Nanobody variants against a cysteine-rich CPCC domain protein

Our target was a cysteine-rich CPCC domain-containing protein from Bacillota, possibly just one domain of it, with this sequence: MKKYQCPCCGYFTYNVPANEDCGYICPVCFWENDPFIASDNESSDSNHGITLKEAKLNFSTFGACEKEMVCYVRLPRDDEKEIS

The binder was a nanobody of 125 residues, which started as: EVQLVESGGGVVQPGGSLRLSCAASGFTIGDYRTYWYRQAAGIERELIAAIYTSGNTFYVDSVKGRFTISRDNSENTMYLQMNSLRAEDTGLYYCARRDQIIINGRIIRLGEKSWGQGTLVTVSS

Both chains were numbered sequentially, without an antibody scheme. The site lay largely on the target's loops and strands, where acidic residues such as Glu32, Asp45 and Glu68 mixed with hydrophobic ones such as Ile25, Phe30 and Phe36. All structures and changes in binding were predicted by computation, and none was confirmed by measurement.

The first candidate combined two swaps in the nanobody, Arg33→Tyr and Arg106→Tyr, and was predicted to impair binding. In CDR1, Arg33 had formed a salt bridge with target Glu32 and a hydrogen bond to Ser46. In CDR3, Arg106 had paired with the target's Glu66 and Glu68 and hydrogen-bonded to His48. Neither tyrosine could be placed reliably, but removing two positive charges that faced an acidic surface was a plausible cost. The start remained the current lead.

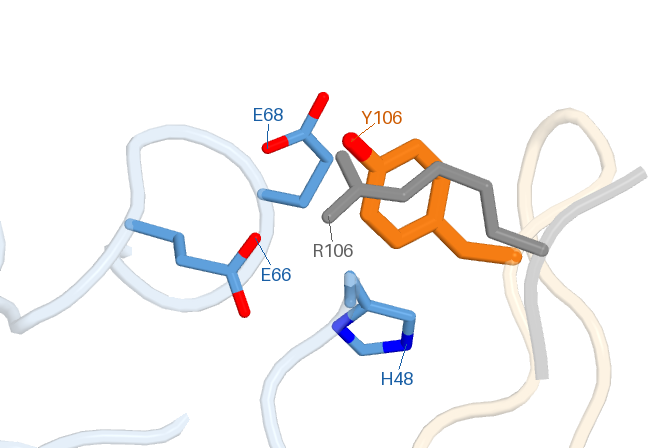
Arg106→Tyr is shown with the old side chain gray, the new one orange, and target His48, Glu66 and Glu68 blue. These views use one predicted model apiece and draw its polar contacts as dashes; the text counts only contacts that most of the models share.

Next came Tyr52→Lys in CDR2, and the predicted verdict was a loss. The tyrosine had rested against the target's Cys22 and Phe36. Losing that packing may have hurt in this setting, though the new structure was too uncertain to tell.

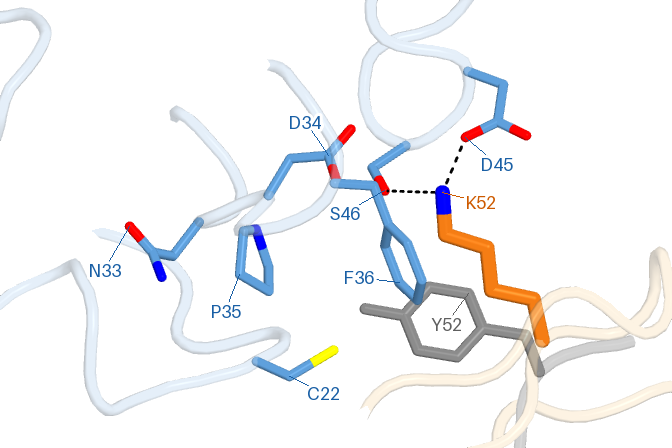
Tyr52→Lys is shown near target Cys22, Phe36, Asp45 and Ser46.

For modelled binding, Arg33→Asp with Ile103→Val was severely detrimental. Ile103, in CDR3, had touched target Tyr72. No dependable pose emerged. An aspartate facing target Glu32 could have turned attraction into repulsion, but the two swaps were not separated.

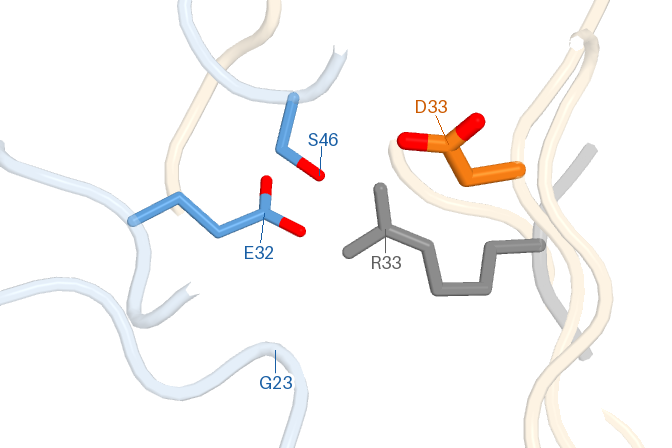
Arg33→Asp is shown with target Gly23, Glu32 and Ser46.

Following Tyr52→Val, the target was expected to be bound less well than by the current lead. The geometry was again unresolved, but a short, branched valine may have lacked the reach that let tyrosine meet target Cys22 and Phe36.

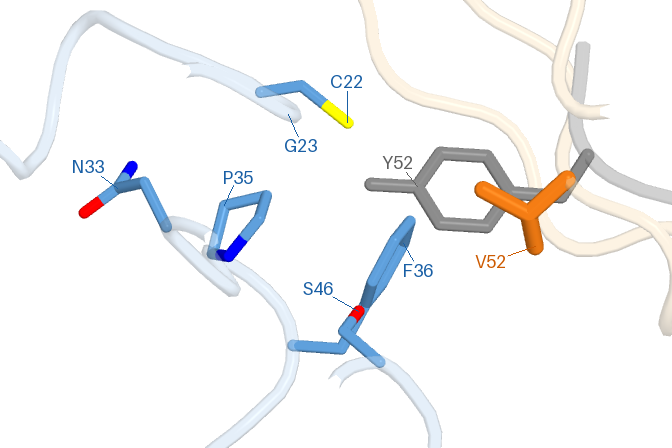
Tyr52→Val is shown near target Cys22, Pro35 and Phe36.

Applied to the current lead, Gly111→Pro in CDR3 was predicted to favor binding. Glycine had only grazed target Ile25, whereas proline packed against both Ile25 and Phe30. Its ring offered nonpolar surface to a hydrophobic patch and may also have stiffened the loop. This candidate became the current lead.

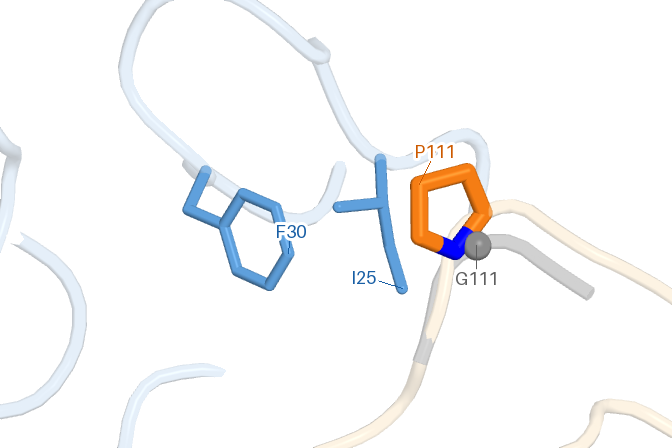
Gly111→Pro is shown with target Ile25 and Phe30.

For the Lys113→Leu candidate, computed affinity rose sharply. Neither side chain at this CDR3 position kept steady contact with the target. Elsewhere, binder Arg109 gained packing on target Ile25 and binder Pro111 on target Pro27, while binder Arg33 lost its hydrogen bond to target Ser46. These shifts hardly explained so large a gain, which may have come through the loop's shape. Leu113 was carried forward with Pro111.

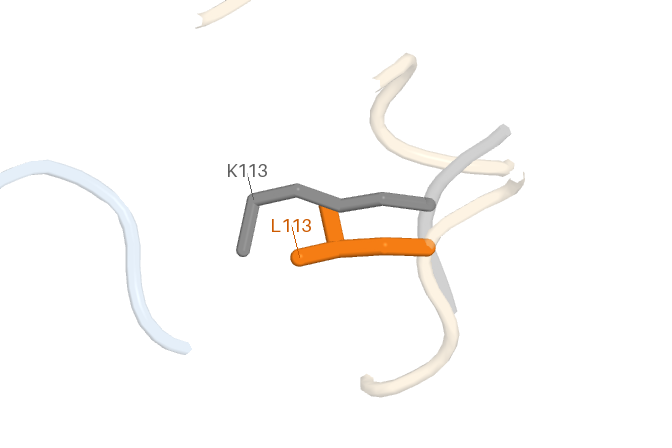
Lys113→Leu is shown, with no target residue near enough to draw.

Arg109→Ile with Leu110→Met, both in CDR3, was expected to make little or no difference to binding. Isoleucine kept the contact with target Ile25 but gave up the salt bridge to Glu32 and a hydrogen bond to the Ser46 backbone. Methionine retained target Phe30 and also reached Tyr72. Among other shifts, binder Tyr52 gained a hydrogen bond to target Glu32, so gains and losses may have cancelled. Neither swap was kept.

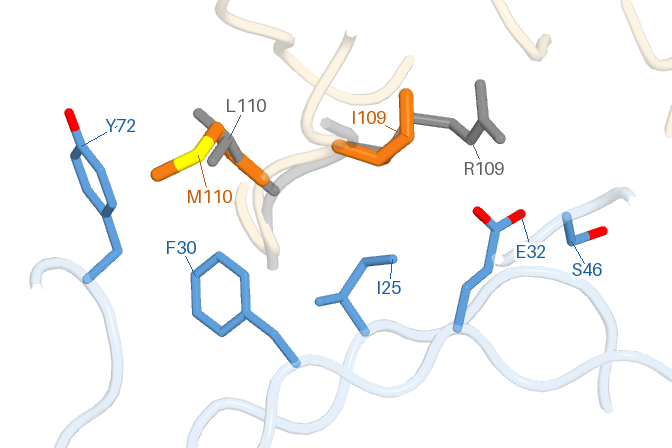
Arg109→Ile and Leu110→Met are shown with target Ile25, Phe30, Glu32, Ser46 and Tyr72.

Then came Ile107→Val in CDR3, and the computed verdict was neutral. Both residues hydrogen-bonded to target His48 through their own backbone, which presumably made the shorter side chain unimportant. The current lead kept its isoleucine.

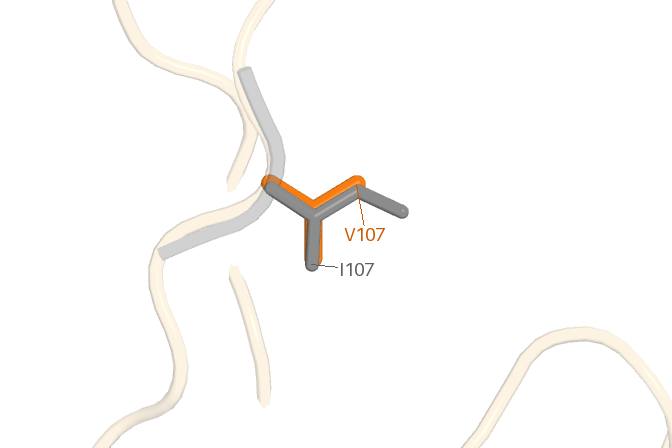
Ile107→Val is shown, with no target residue within drawing range.

For predicted binding, Arg33→Lys with Tyr52→Lys was beneficial. Lys33 kept the salt bridge to target Glu32, packed against it and hydrogen-bonded to Ser46. Lys52 let go of target Cys22 but still lay against Phe36, adding a salt bridge to Asp45 and a hydrogen bond to Ser46. Lysine can serve such a mixed surface because it carries a charge on a long nonpolar stem.

Tyr52→Lys alone had fared worse earlier, so its value apparently depended on context, whether Lys33 or the intervening CDR3 swaps. Both lysines entered the current lead.

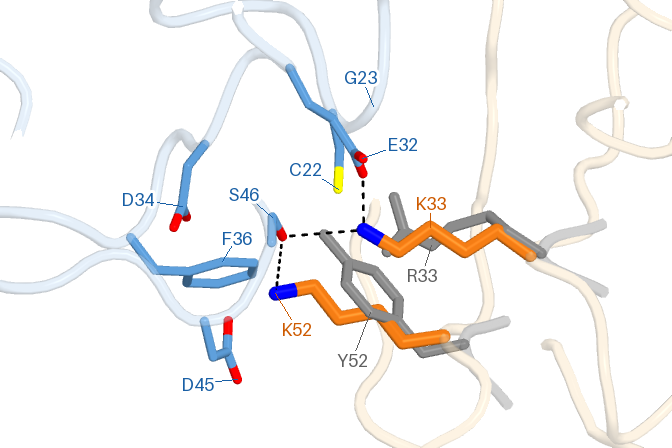
Arg33→Lys and Tyr52→Lys are shown near target Glu32, Phe36, Asp45 and Ser46.

Following Lys33→Gly and Ala50→Lys, the target was expected to be bound about as well as before. Glycine made no lasting contact. However, where the CDR2 alanine had only brushed target Cys22, Lys50 packed on it and took over the salt bridge to Glu32. That suggested the charge could be delivered from either position. The current lead stayed unchanged.

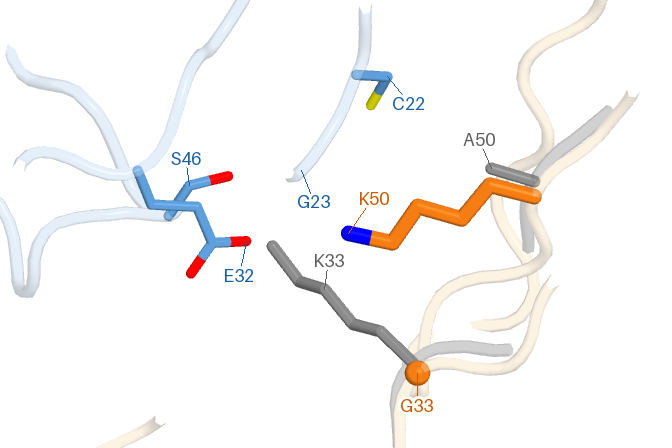
Lys33→Gly and Ala50→Lys are shown with target Cys22, Gly23, Glu32 and Ser46.

Applied to the current lead, Arg109→His disfavored modelled binding and was set aside. Histidine touched target Ile25 but offered Glu32 a hydrogen bond in place of a salt bridge. Being mostly uncharged, it may have suited the acid less well. The earlier isoleucine had lost that bridge at no net cost, though with a second swap and in a different background.

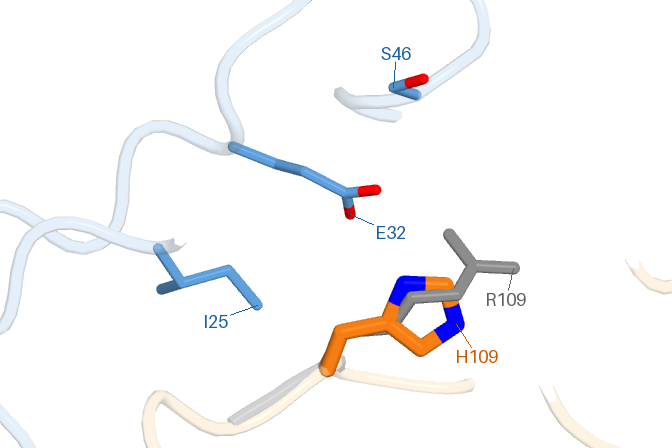
Arg109→His is shown with target Ile25, Glu32 and Ser46.

For the candidate with Lys52→His and Pro111→Tyr, predicted affinity fell steeply. Histidine lost the target's Asp45 and Phe36 and scarcely reached Ser46. Tyrosine kept target Pro27 and picked up Tyr24 but left Ile25 and Phe30, and binder Ile108 and Leu110 also came away from target Phe30. The bulky ring may have disturbed that patch, though either swap could have driven the loss.

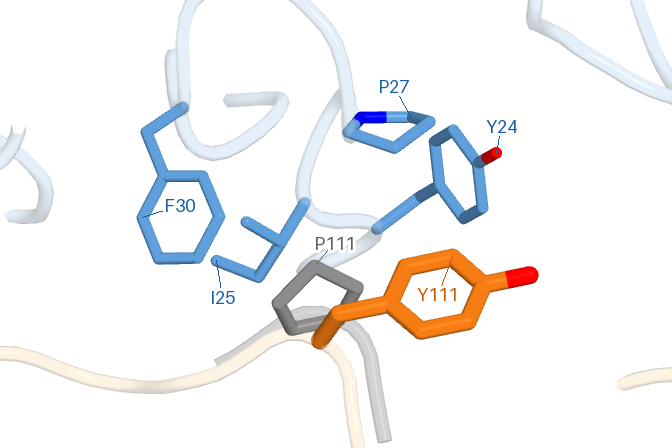
Pro111→Tyr is shown with target Tyr24, Ile25, Pro27 and Phe30.

Ile103→Val with Arg109→Lys was predicted to improve binding. Isoleucine had packed against target Glu68 and Tyr72, while valine just skimmed Tyr72. Lysine preserved the salt bridge to target Glu32. Elsewhere, the binder's Tyr35, Ala50 and Phe58 gained packing on the target's Gly23, Cys22 and Glu20, respectively, although binder Lys52 and Ile107 lost hydrogen bonds. The local contacts did not explain the gain; perhaps smaller side chains let the nanobody settle differently. Both swaps joined the current lead.

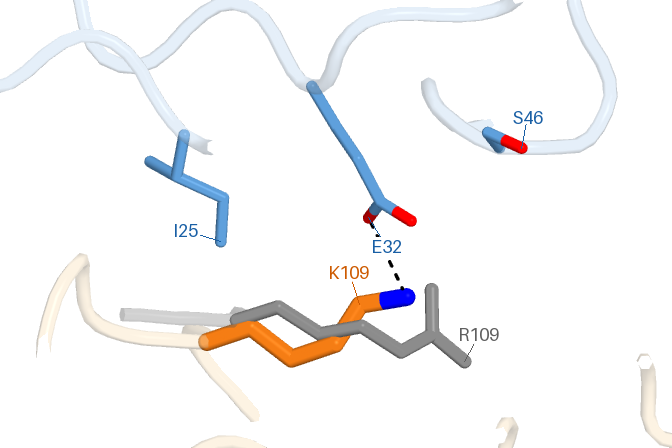
Arg109→Lys is shown with target Ile25, Glu32 and Ser46.

On Arg98→Leu in CDR3, the predicted verdict was a heavy loss. Arginine had hydrogen-bonded to the backbone of target Gly23 and leaned on Ile25. Leucine could not be positioned with confidence, but its side chain cannot make that bond, which was a likely reason.

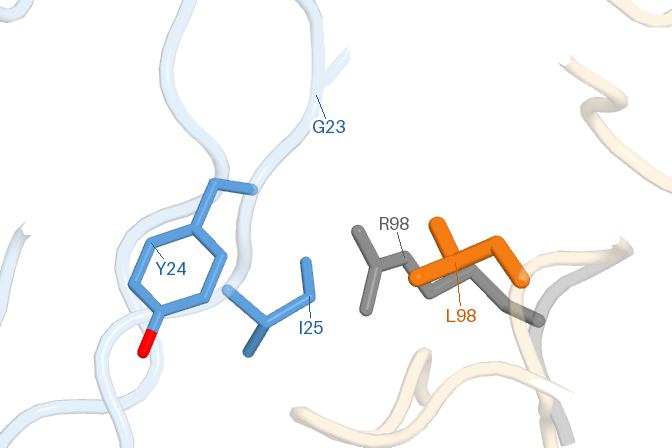
Arg98→Leu is shown with target Gly23, Tyr24 and Ile25.

For computed binding, Tyr35→Val in CDR1 with Phe58→Lys in CDR2 was strongly detrimental. Valine lost touch with target Gly23. Phenylalanine had covered the target's Glu20, Asp21, Cys22 and Pro35; lysine kept only Cys22, turning to Phe36 and a hydrogen bond with Ser46. The new contacts apparently could not replace those of two aromatic rings.

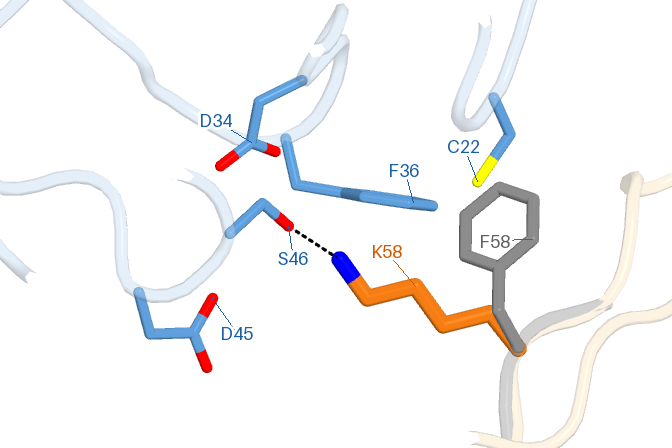
Phe58→Lys is shown near target Cys22, Phe36 and Ser46, with the old binder laid onto the new pose.

Following Phe58→Asn, the target was expected to be bound far less well than by the current lead. The small, polar asparagine traded the ring's broad packing for target Phe36 alone. Binder Lys33 also lost its hydrogen bond to target Ser46, and binder Lys52 its salt bridge to target Asp45. This single swap suggested that the ring helped seat its neighbors too.

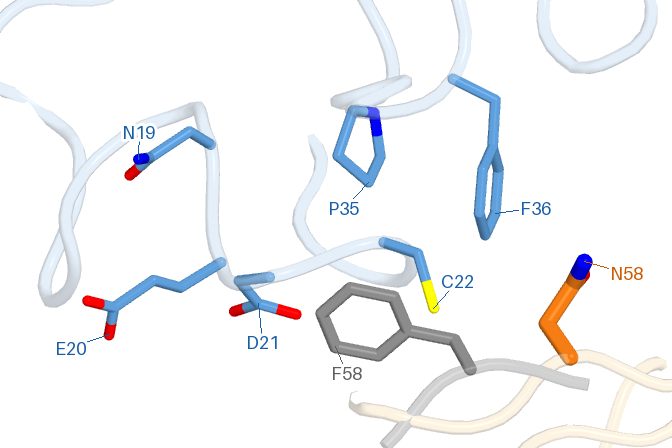
Phe58→Asn is shown near target Glu20, Asp21, Cys22, Pro35 and Phe36.

The best design overall therefore carried Arg33→Lys, Tyr52→Lys, Ile103→Val, Arg109→Lys, Gly111→Pro and Lys113→Leu. Its interface was confidently modelled, and it was predicted to bind far better than the start. Its sequence was: EVQLVESGGGVVQPGGSLRLSCAASGFTIGDYKTYWYRQAAGIERELIAAIKTSGNTFYVDSVKGRFTISRDNSENTMYLQMNSLRAEDTGLYYCARRDQIIVNGRIIKLPELSWGQGTLVTVSS

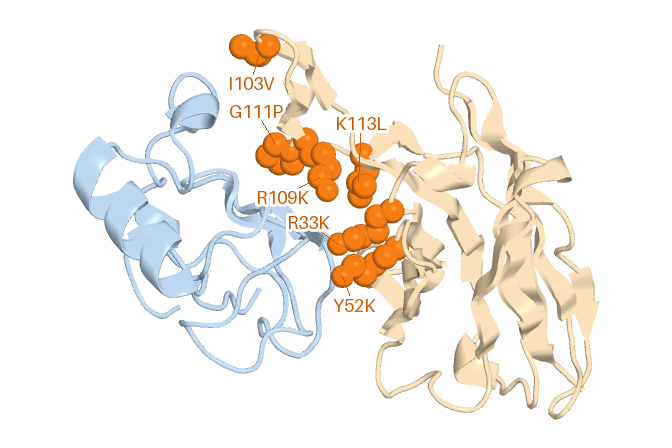
The final complex is shown with the target pale blue, the binder pale orange, and side chains differing from the start as orange spheres.

So what did this target want from a binder? The predictions favored positive charges facing its acids: Lys33 and Lys109 at target Glu32, Lys52 at target Asp45, and Arg106 at target Glu66 and Glu68. They also favored aromatic Phe58 over the target's Glu20 to Cys22, and Arg98 as a hydrogen-bond donor to target Gly23. In CDR3 they preferred compact Pro111 on the target's Ile25, Pro27 and Phe30, alongside the binder's nonpolar Ile108 and Leu110, with leucine rather than lysine at 113.

They argued against an acid at binder position 33, valine at 52, a polar replacement for Phe58, leucine at 98, histidine at 109 and a bulky ring at 111, although the evidence at 33 and 111 came from paired swaps. Even Lys52 was favored only in company, so each side chain had to be judged together with its neighbors.